# Changing a nanobody against a Caprinae lipocalin-family protein

The target was a lipocalin/cytosolic fatty-acid binding domain-containing protein from Caprinae.

Target sequence: MKAVFLTLLLGLVCAAQEAPAQPESSEITAKWYTIYMAADHKEKIEEGGPLRTYFRQLECIDSCEKMSITFILTNYDSCTLITVVAQRAEENVYHVDYMGKNSVQLIPASESMLVFYAENFDGEKTTKVTYALGKGDSLSQEDIQKYEEINNERGIPNENTEDGSNTDNCPK

Starting nanobody, numbered sequentially rather than by an antibody scheme: QVQLVESGGGLVQAGGSLRLSCAASGSDSSDAVWGWYRQAPGKQRELVAAIISSKTIYYADSVKGRFTLSRDNAKNTVYLQMNSLKPEDTAVYYCNVAGVEAYWGQGTQVTVSS

Backbone model:
């Protein structure tokens, strides 16, 4: 049972839902594609930015004590496939070194959307970034609204959102 | 496994130039994301510049316009040309392959005197 049942008196749209303590491997391990991304330092996710990330696959390893993260960095001439392995540090927090130090949380917001939240520290500044991950090339309007709420809760301006699906020109 | 050899550091006067080299051996690094990092005394390691793809290079704001990163694919070597050096650039410089759990070695010391 999710920890949000006491907030269900008036429906499931309450923004006060608490994140699960630990997502299950079945909620994480899949092919995932970046539909949207947003960051409080938007230059990091603009074209040529080090956090502009087109996801391909997440995989739990060793009962989710590690997480394999596979993604593409792209420009208009090439696609670079990258796999990094994150180590679980707390119940729902992973650490991984990539373009600095990252703390990662996974938010299974619906059956069709997983939000990948990271705080990247590059040695000078911390960037909060979210990736709205979907199974296909689009999200429902309901999932888009959930994504916007997740960004608001973390102080990430939704005007800093970049389209991930229409700019993903690499093999799936 | 990738083996990385950094070289080219030294002592230079403010306004001067240095060129750092990072030679890679071992595993194929053609798809790797190359980065230069630096660590000043008492500070955390920071990203300076990274090759994101064959045509896209990221630079930290503090070095943009002064540092130039380039790659020689035939020699499997990445260069960091550092011009108009400032005392604030004093640090140990490390290269790293971000798509592989890279070894953080001794680095190469850059010291910019005022």
């Amino acid at each position: 049972m999710k920890a949000v049942f006491l907030t269900l008196l008036l429906g499931l749209v309450c923004a006060a839902q608490e994140a699960p303590a630990q997502p299950e491997s079945s909620e994480i391990t899949a092919k995932w594609y970046t539909i949207y991304m947003a960051a409080d330092h938007k230059e990091k996710i603009e074209e040529g930015g080090p956090l502009r990330t087109y996801f391909r696959q997440l995989e739990c390893i060793d009962s989710c004590e590690k997480m394999s993260i596979t993604f593409i960095l792209t420009n208009y001439d090439s696609c670079t496939l990258i796999t990094v392995v994150a180590q679980r540090a707390e119940e729902n927090v992973y650490h991984v070194d990539y373009m600095g130090k990252n703390s990662v949380q996974l938010i299974p917001a619906s059956e069709s959307m997983l939000v990948f939240y990271a705080e990247n520290f590059d040695g000078e500044k911390t960037t909060k970034v979210t990736y709205a991950l979907g199974k296909g090339d689009s999200l429902s309007q309901e999932d888009i609204q959930k994504y916007e709420e997740i960004n608001n809760e973390r102080g990430i301006p939704n005007e800093n959102t970049e389209d991930g699906s229409n700019t993903d020109n690499c093999p799936k | 496994q990738v083996q990385l050899v950094e070289s080219g550091g030294g002592l230079v006067q403010a306004g001067g130039s240095l060129r750092l080299s990072c030679a890679a051996s071992g595993s194929d690094s053609s798809d790797a994301v190359w980065g230069w990092y630096r660590q000043a005394p008492g500070k955390q390691r920071e990203l300076v510049a990274a090759i994101i793809s064959s045509k896209t290079i990221y630079y930290a704001d503090s070095v943009k316009g002064r540092f130039t990163l380039s790659r020689d694919n035939a020699k499997n070597t990445v260069y960091l040309q550092m011009n108009s050096l400032k005392p604030e650039d004093t640090a140990v410089y490390y290269c790293n392959v971000a798509g592989v759990e890279a070894y953080w070695g001794q680095g190469t010391q850059v010291t910019v005197s005022s």

All structures and outcomes were computed predictions, and nothing was measured in a laboratory.

1. The first design changed binder Lys55 to Tyr and Tyr58 to Phe in CDR2, and Ala98 to Ser and Gly99 to Gln in CDR3. Lys55 had formed a salt bridge with target Asp77, while Tyr58 hydrogen-bonded to target Lys44 and rested on Pro50. Ala98 had lain against target Tyr98, and Gly99 grazed target Ile82 and Thr83. Against the starting template, this design likely lost on binding. It could not be placed reliably on the target, so no single change could be blamed.

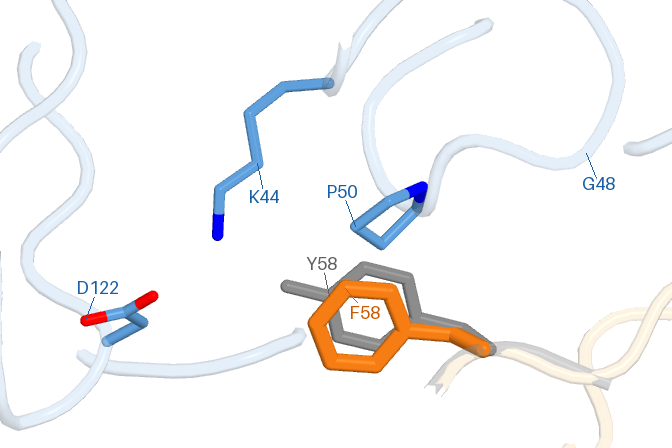
Tyr58 to Phe, overlaid on the earlier pose, with the old side chain gray, the new one orange and target Lys44, Gly48, Pro50 and Asp122 blue. Only one of the repeated predictions is pictured each time, with dashes for its possible hydrogen bonds; the text counts only contacts that most of the models share.

2. Next came Asp31 to Gln in CDR1, with Ala50 to Tyr, Ser54 to Leu and Lys55 to Arg in CDR2. Asp31 and Ser54 had brushed target Thr80 and Ser78 respectively, Ala50 sat against target Met99, and Lys55 paired with target Asp77. The predicted call was worse. No dependable pose emerged, so crowding of Met99 by the tyrosine remained only a guess.

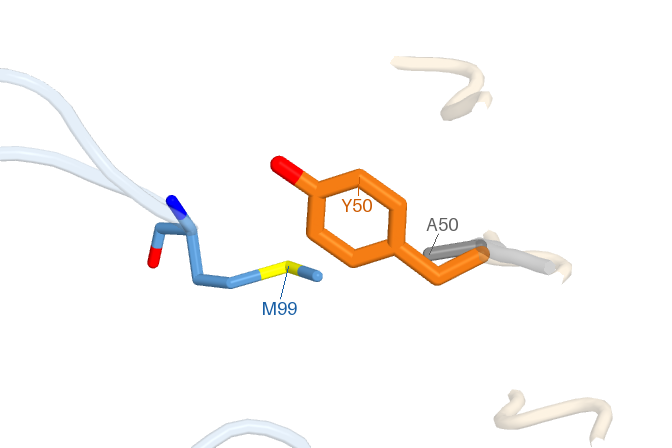
Ala50 to Tyr beside target Met99, overlaid on the earlier pose.

3. This design combined Ile52 to Val, Ser53 to Thr, Tyr58 to Leu and Gly99 to Ala. Ile52 had leaned on target Pro50 and Leu73, and Tyr58 engaged target Lys44 and Pro50, while the other two made only glancing contacts. The result was predicted to bind more loosely than the template. Its placement was uncertain, though shrinking both side chains around Pro50 may have weakened the packing.

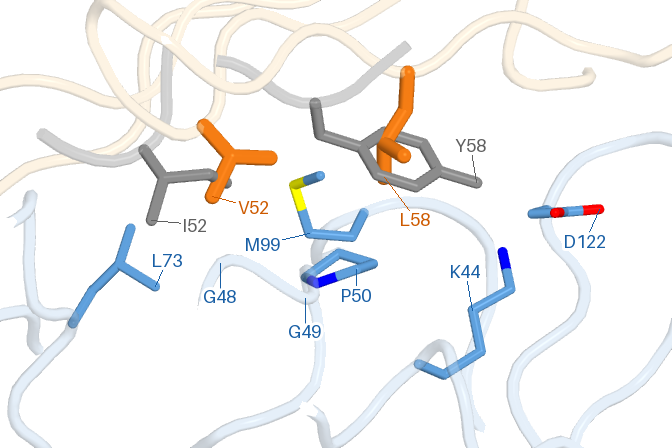
Ile52 to Val and Tyr58 to Leu near target Lys44, Pro50, Leu73 and Met99.

4. The changes were Thr56 to Asn and Ala98 to Gln. Thr56 had touched target Gly48 and hydrogen-bonded to Asn75, and Ala98 had met target Tyr98. Predicted affinity increased, and this design became the template. Asn56 lay against target Gly48 and Asn75, while Gln98 reached Val84 on a target strand. The longer side chain may have filled space better, but neither change was tried alone.

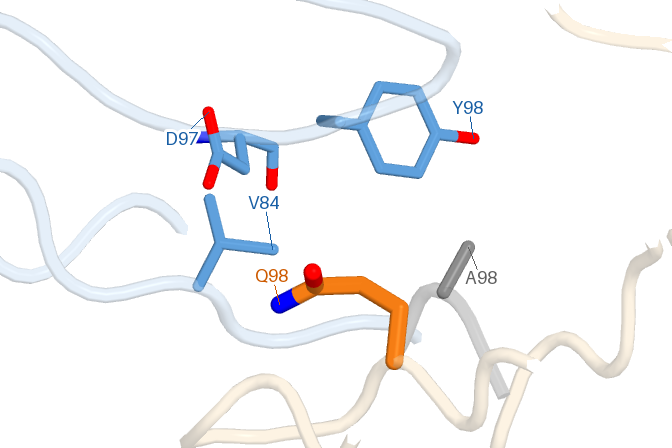
Ala98 to Gln with target Val84, Asp97 and Tyr98.

5. Ser53 to Arg came with Lys55 to His. Ser53 had skimmed target Ser78 and Thr80, while Lys55 had its salt bridge and a backbone hydrogen bond to target Asn75. The pair likely tied with the template and was not kept. Arg53 packed against and hydrogen-bonded to target Thr80, whereas His55 only grazed Asn75, so gains and losses may have cancelled.

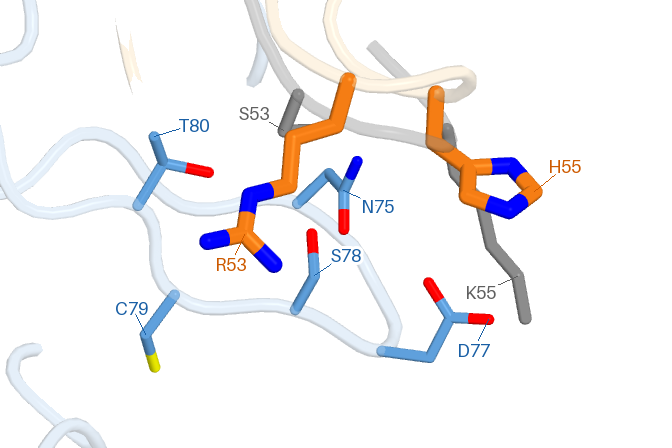
Ser53 to Arg and Lys55 to His near target Asn75, Asp77 and Thr80.

6. This design carried Ala32 to Ser, Ile52 to Pro, Ser53 to Tyr and Ser54 to His. Ile52 had nestled among target Pro50, Leu73 and Met99, and the others had scarcely reached the target. The prediction came out worse. Pro52 retained only Leu73, and the new aromatic rings found little to touch. Lost hydrophobic packing or proline's backbone constraint could have contributed.

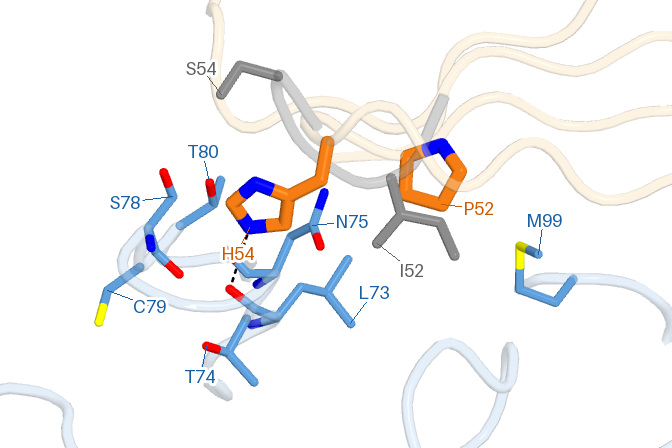
Ile52 to Pro and Ser54 to His near target Leu73, Asn75, Ser78 and Met99.

7. Val100 to Gly altered a CDR3 residue whose backbone had hydrogen-bonded to that of target Thr83. The binder was predicted to be as tight as the template, which stayed. Gly100 bonded to the backbones of both Thr83 and Val85, suggesting that pairing with this target strand did not need the valine side chain.

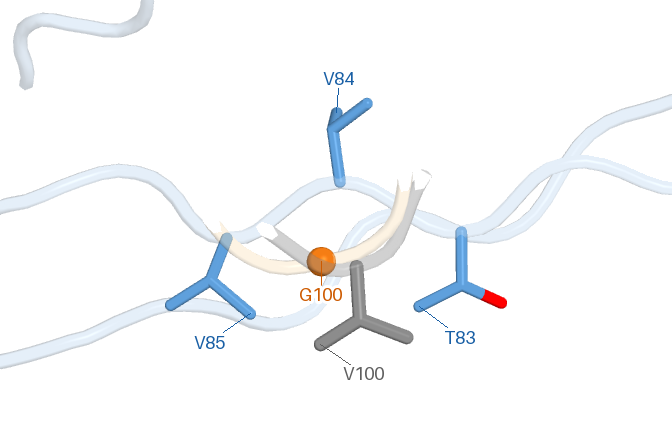
Val100 to Gly alongside target Thr83, Val84 and Val85.

8. Gly99 to Gln was tried alone, where glycine had lightly touched target Thr83 and Val84. Computed affinity decreased relative to the template. Gln99 gained a backbone hydrogen bond with target Thr83, so the contacts did not explain the loss.

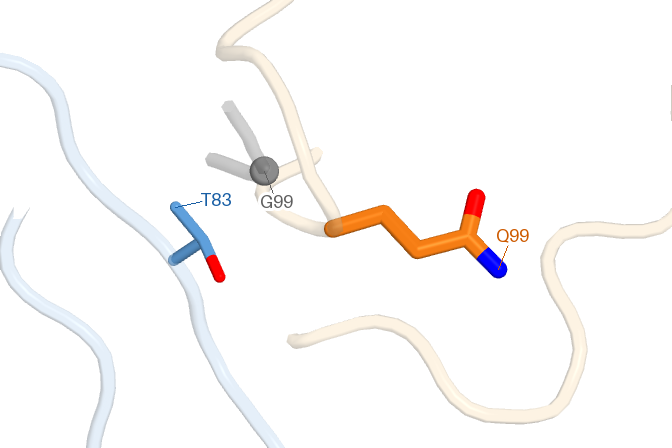
Gly99 to Gln beside target Thr83.

9. Ser54 to Gly changed a CDR2 residue that had just reached target Ser78. Against the template, it likely won on binding, and it was carried forward. Gly54 only brushed target Asn75 and Ser78, but binder Ser53 now pressed against target Leu73 and Thr74. Glycine's small size and backbone freedom may have let the loop settle closer, consistent with bulkier Leu and His appearing here only in losing designs.

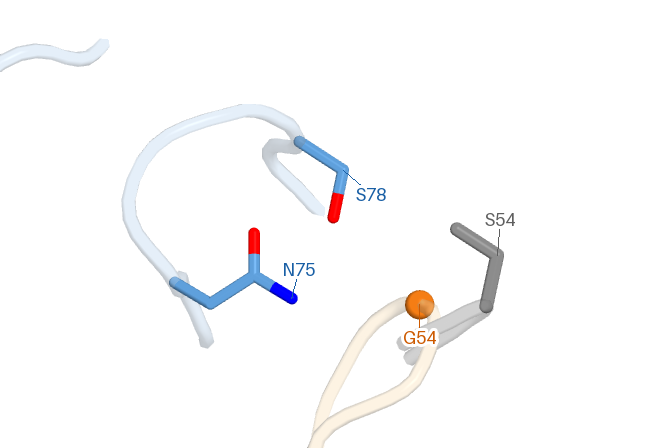
Ser54 to Gly near target Asn75 and Ser78.

10. CDR2 then received Ser53 to Asn, Lys55 to Gly, Asn56 to Tyr and Tyr58 to Phe. Ser53 had hydrogen-bonded with target Leu73, Asn75 and Ser78, and Lys55 grazed Asn75. Asn56 had rested on target Gly48, and Tyr58 held target Lys44 and Pro50. The computed call was worse. The pose shifted, with Tyr56 on target Gly48 and Pro50 and Phe58 against target Met99, Gly100 and Asp122. Asn53 lacked serine's bonds, and binder Val100 lost its backbone bond to target Thr83. The cost was probably spread across the interface.

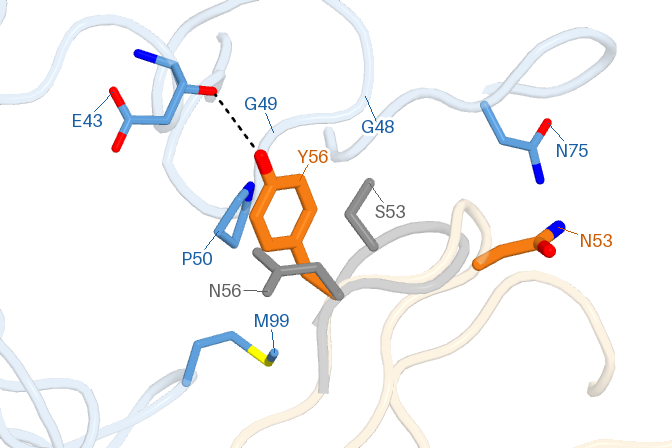
Ser53 to Asn and Asn56 to Tyr near target Gly48, Pro50 and Asn75, with the old binder overlaid on the new pose.

11. Tyr58 to Phe was paired with Val100 to Gly. Tyr58 had bonded to target Lys44 and covered Pro50, while Val100 lay along target Thr83. The resulting binder was modelled as looser than the template. Phe58 kept Pro50 but had no hydroxyl for Lys44, and Gly100 again paired with target Thr83 and Val85. Binder Ile52 and Ser53 lost packing, although Glu101 gained a salt bridge to target Lys66. Since Val100 to Gly had tied on an earlier template, the missing hydroxyl was the likelier cause.

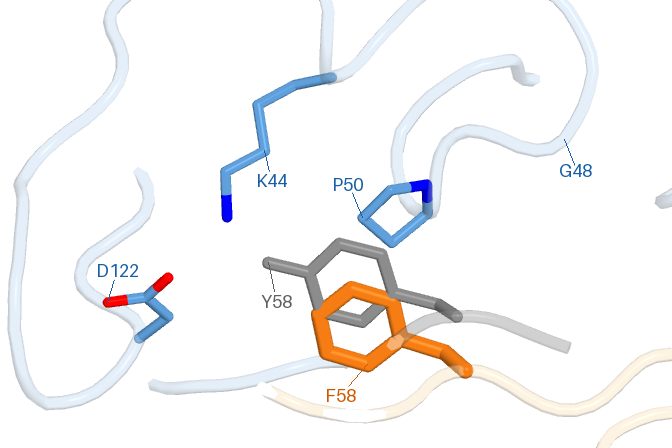
Tyr58 to Phe with target Lys44, Gly48, Pro50 and Asp122.

12. Asp31 to Tyr replaced a residue that had skimmed target Thr80, Leu81 and Ile82. Predicted affinity fell below the template's. Tyr31 found no lasting contact, and binder Val33, Gln44 and Ser53 lost their packing against target Ile82, Phe121 and Leu73 respectively. The large ring may have disturbed how the nanobody sat.

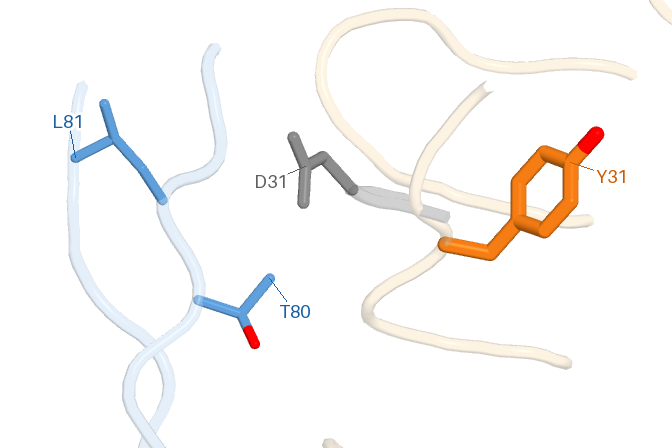
Asp31 to Tyr near target Thr80 and Leu81.

13. Ile52 to Thr put a smaller, polar residue where isoleucine had contacted target Pro50, Leu73 and Met99. Against the template, it likely lost on binding. Thr52 merely grazed target Leu73, Thr80 and Ile82, and binder Ser53 lost its packing against target Thr74. Hydrophobic contact had apparently been given up with no hydrogen bond in return.

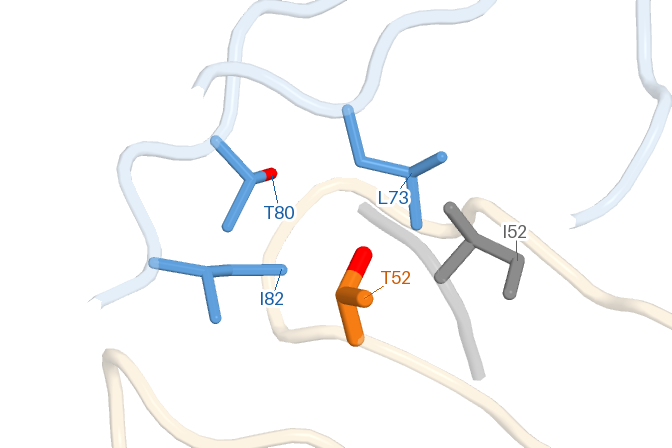
Ile52 to Thr near target Leu73, Thr80 and Ile82, with the old binder overlaid on the new pose.

14. Val33 to Leu in CDR1 joined Gly99 to Gln, Val100 to Tyr and Ala102 to Ser. Val33 had touched target Ile82 and Met99, Gly99 and Val100 lay by target Thr83, and Ala102 had no stable partner. The predicted call was better, making this the template. Leu33 fitted against target Tyr98 and Met99, a suitable patch for a nonpolar side chain. Tyr100 rested on target Thr83 and made backbone bonds with it and Val85, while Gln99 and Ser102 touched only lightly. Credit could not be divided, and Gly99 to Gln had earlier lost alone.

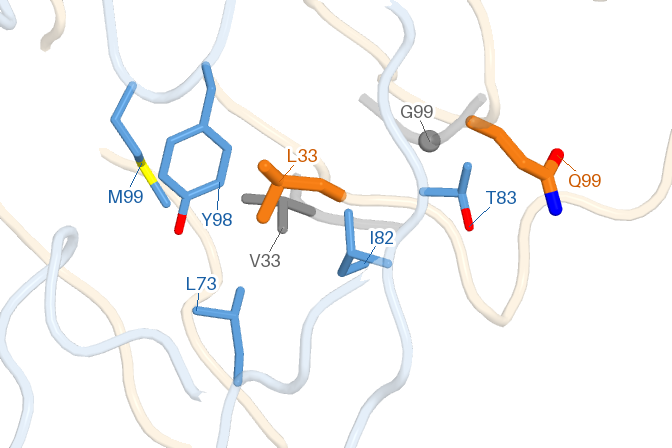
Val33 to Leu and Gly99 to Gln with target Ile82, Thr83, Tyr98 and Met99.

15. Ile52 to Thr was applied to this template, in which isoleucine had touched target Pro50 and Met99. The binder was predicted to be tighter, and the change was kept. Thr52 now packed against and hydrogen-bonded to target Thr80. Binder Asn56 gained bonds to Thr80 and the backbone of target Thr74, although Ser53 lost contacts. Unlike in design 13, threonine found a polar partner, perhaps because the intervening changes had adjusted the fit.

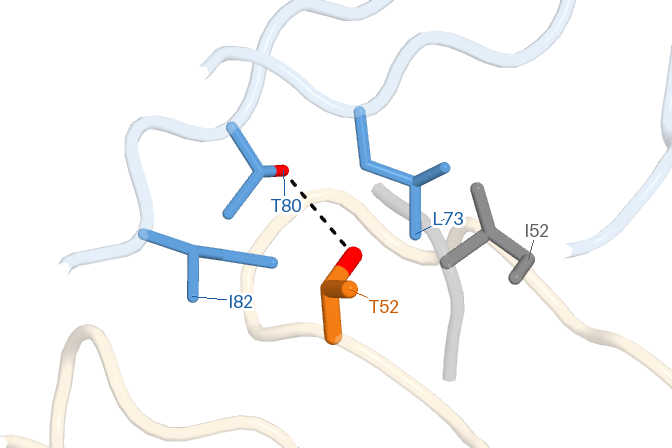
Ile52 to Thr beside target Leu73, Thr80 and Ile82, with the old binder overlaid on the new pose.

16. Ala32 to Asn changed a CDR1 residue with no persistent target contact. Modelled affinity increased, and this became the template. Asn32 only brushed target Thr80 and Ile82, but binder Asp31 now lay against Thr80 and bonded to the backbone of target Leu81, while Thr52 reached target Leu73. Binder Asn56 and Gln98 gave up some contacts. The benefit was probably indirect, through the positioning of neighbours.

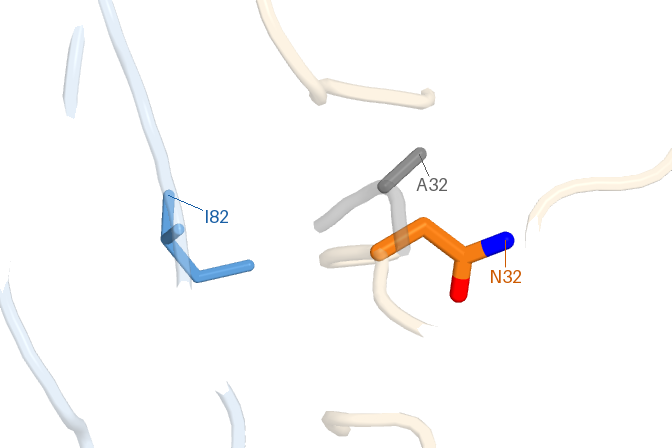
Ala32 to Asn near target Ile82.

17. Glu101 to Phe changed a CDR3 residue that also lacked a steady target partner. Against the template, it likely lost on binding by a wide margin. Phe101 found no partner either, and binder Gln99 lost its hydrogen bonds to the backbones of target Leu81 and Thr83. Swapping a charge for a hydrophobic ring may have reshaped the loop.

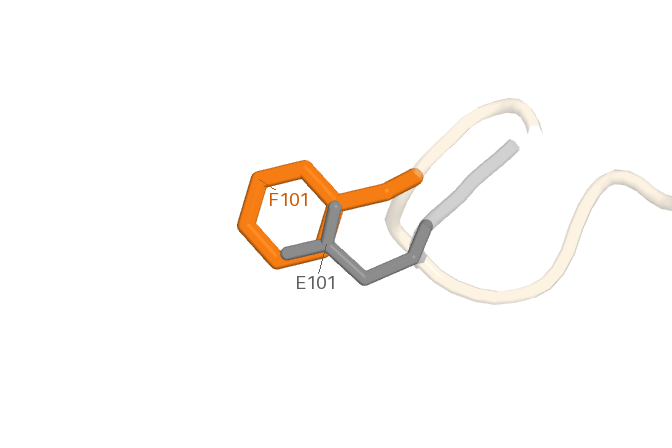
Glu101 to Phe, with no target residue close enough to draw.

Design 16 was the best overall, with a confidently modelled interface and far better predicted binding than the start. It carried Ala32 to Asn, Val33 to Leu, Ile52 to Thr, Ser54 to Gly, Thr56 to Asn, Ala98 to Gln, Gly99 to Gln, Val100 to Tyr and Ala102 to Ser.

Final sequence: QVQLVESGGGLVQAGGSLRLSCAASGSDSSDNLWGWYRQAPGKQRELVAAITSGKNIYYADSVKGRFTLSRDNAKNTVYLQMNSLKPEDTAVYYCNVQQYESYWGQGTQVTVSS

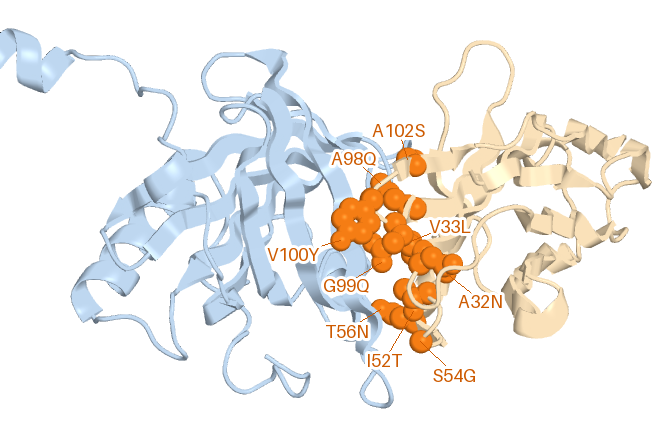
The final complex, with the target pale blue, the binder pale orange and side chains that differ from the start as orange spheres.

The predictions favored nonpolar side chains around target Met99, supplied by binder Leu33, Leu47 and Ala50. Around target Thr74 to Leu81, they favored compact residues that hydrogen-bonded through side chain or backbone: binder Asp31, Thr52, Gly54 and Asn56, apparently supported by Asn32. Binder Gln98, Gln99 and Tyr100 followed the target strand around Thr83, where position 100 seemed to matter mainly for its backbone. Binder Tyr58 offered a ring to target Pro50 and a hydroxyl to Lys44, and the unchanged framework met target Phe121 to Gly123.

The predictions disfavored designs that replaced binder Tyr58 or added bulk at 31 or 54, though most of that evidence came from combined changes, and they strongly disfavored Phe at 101. Threonine at 52 was favored only in a template where it found a hydrogen-bond partner.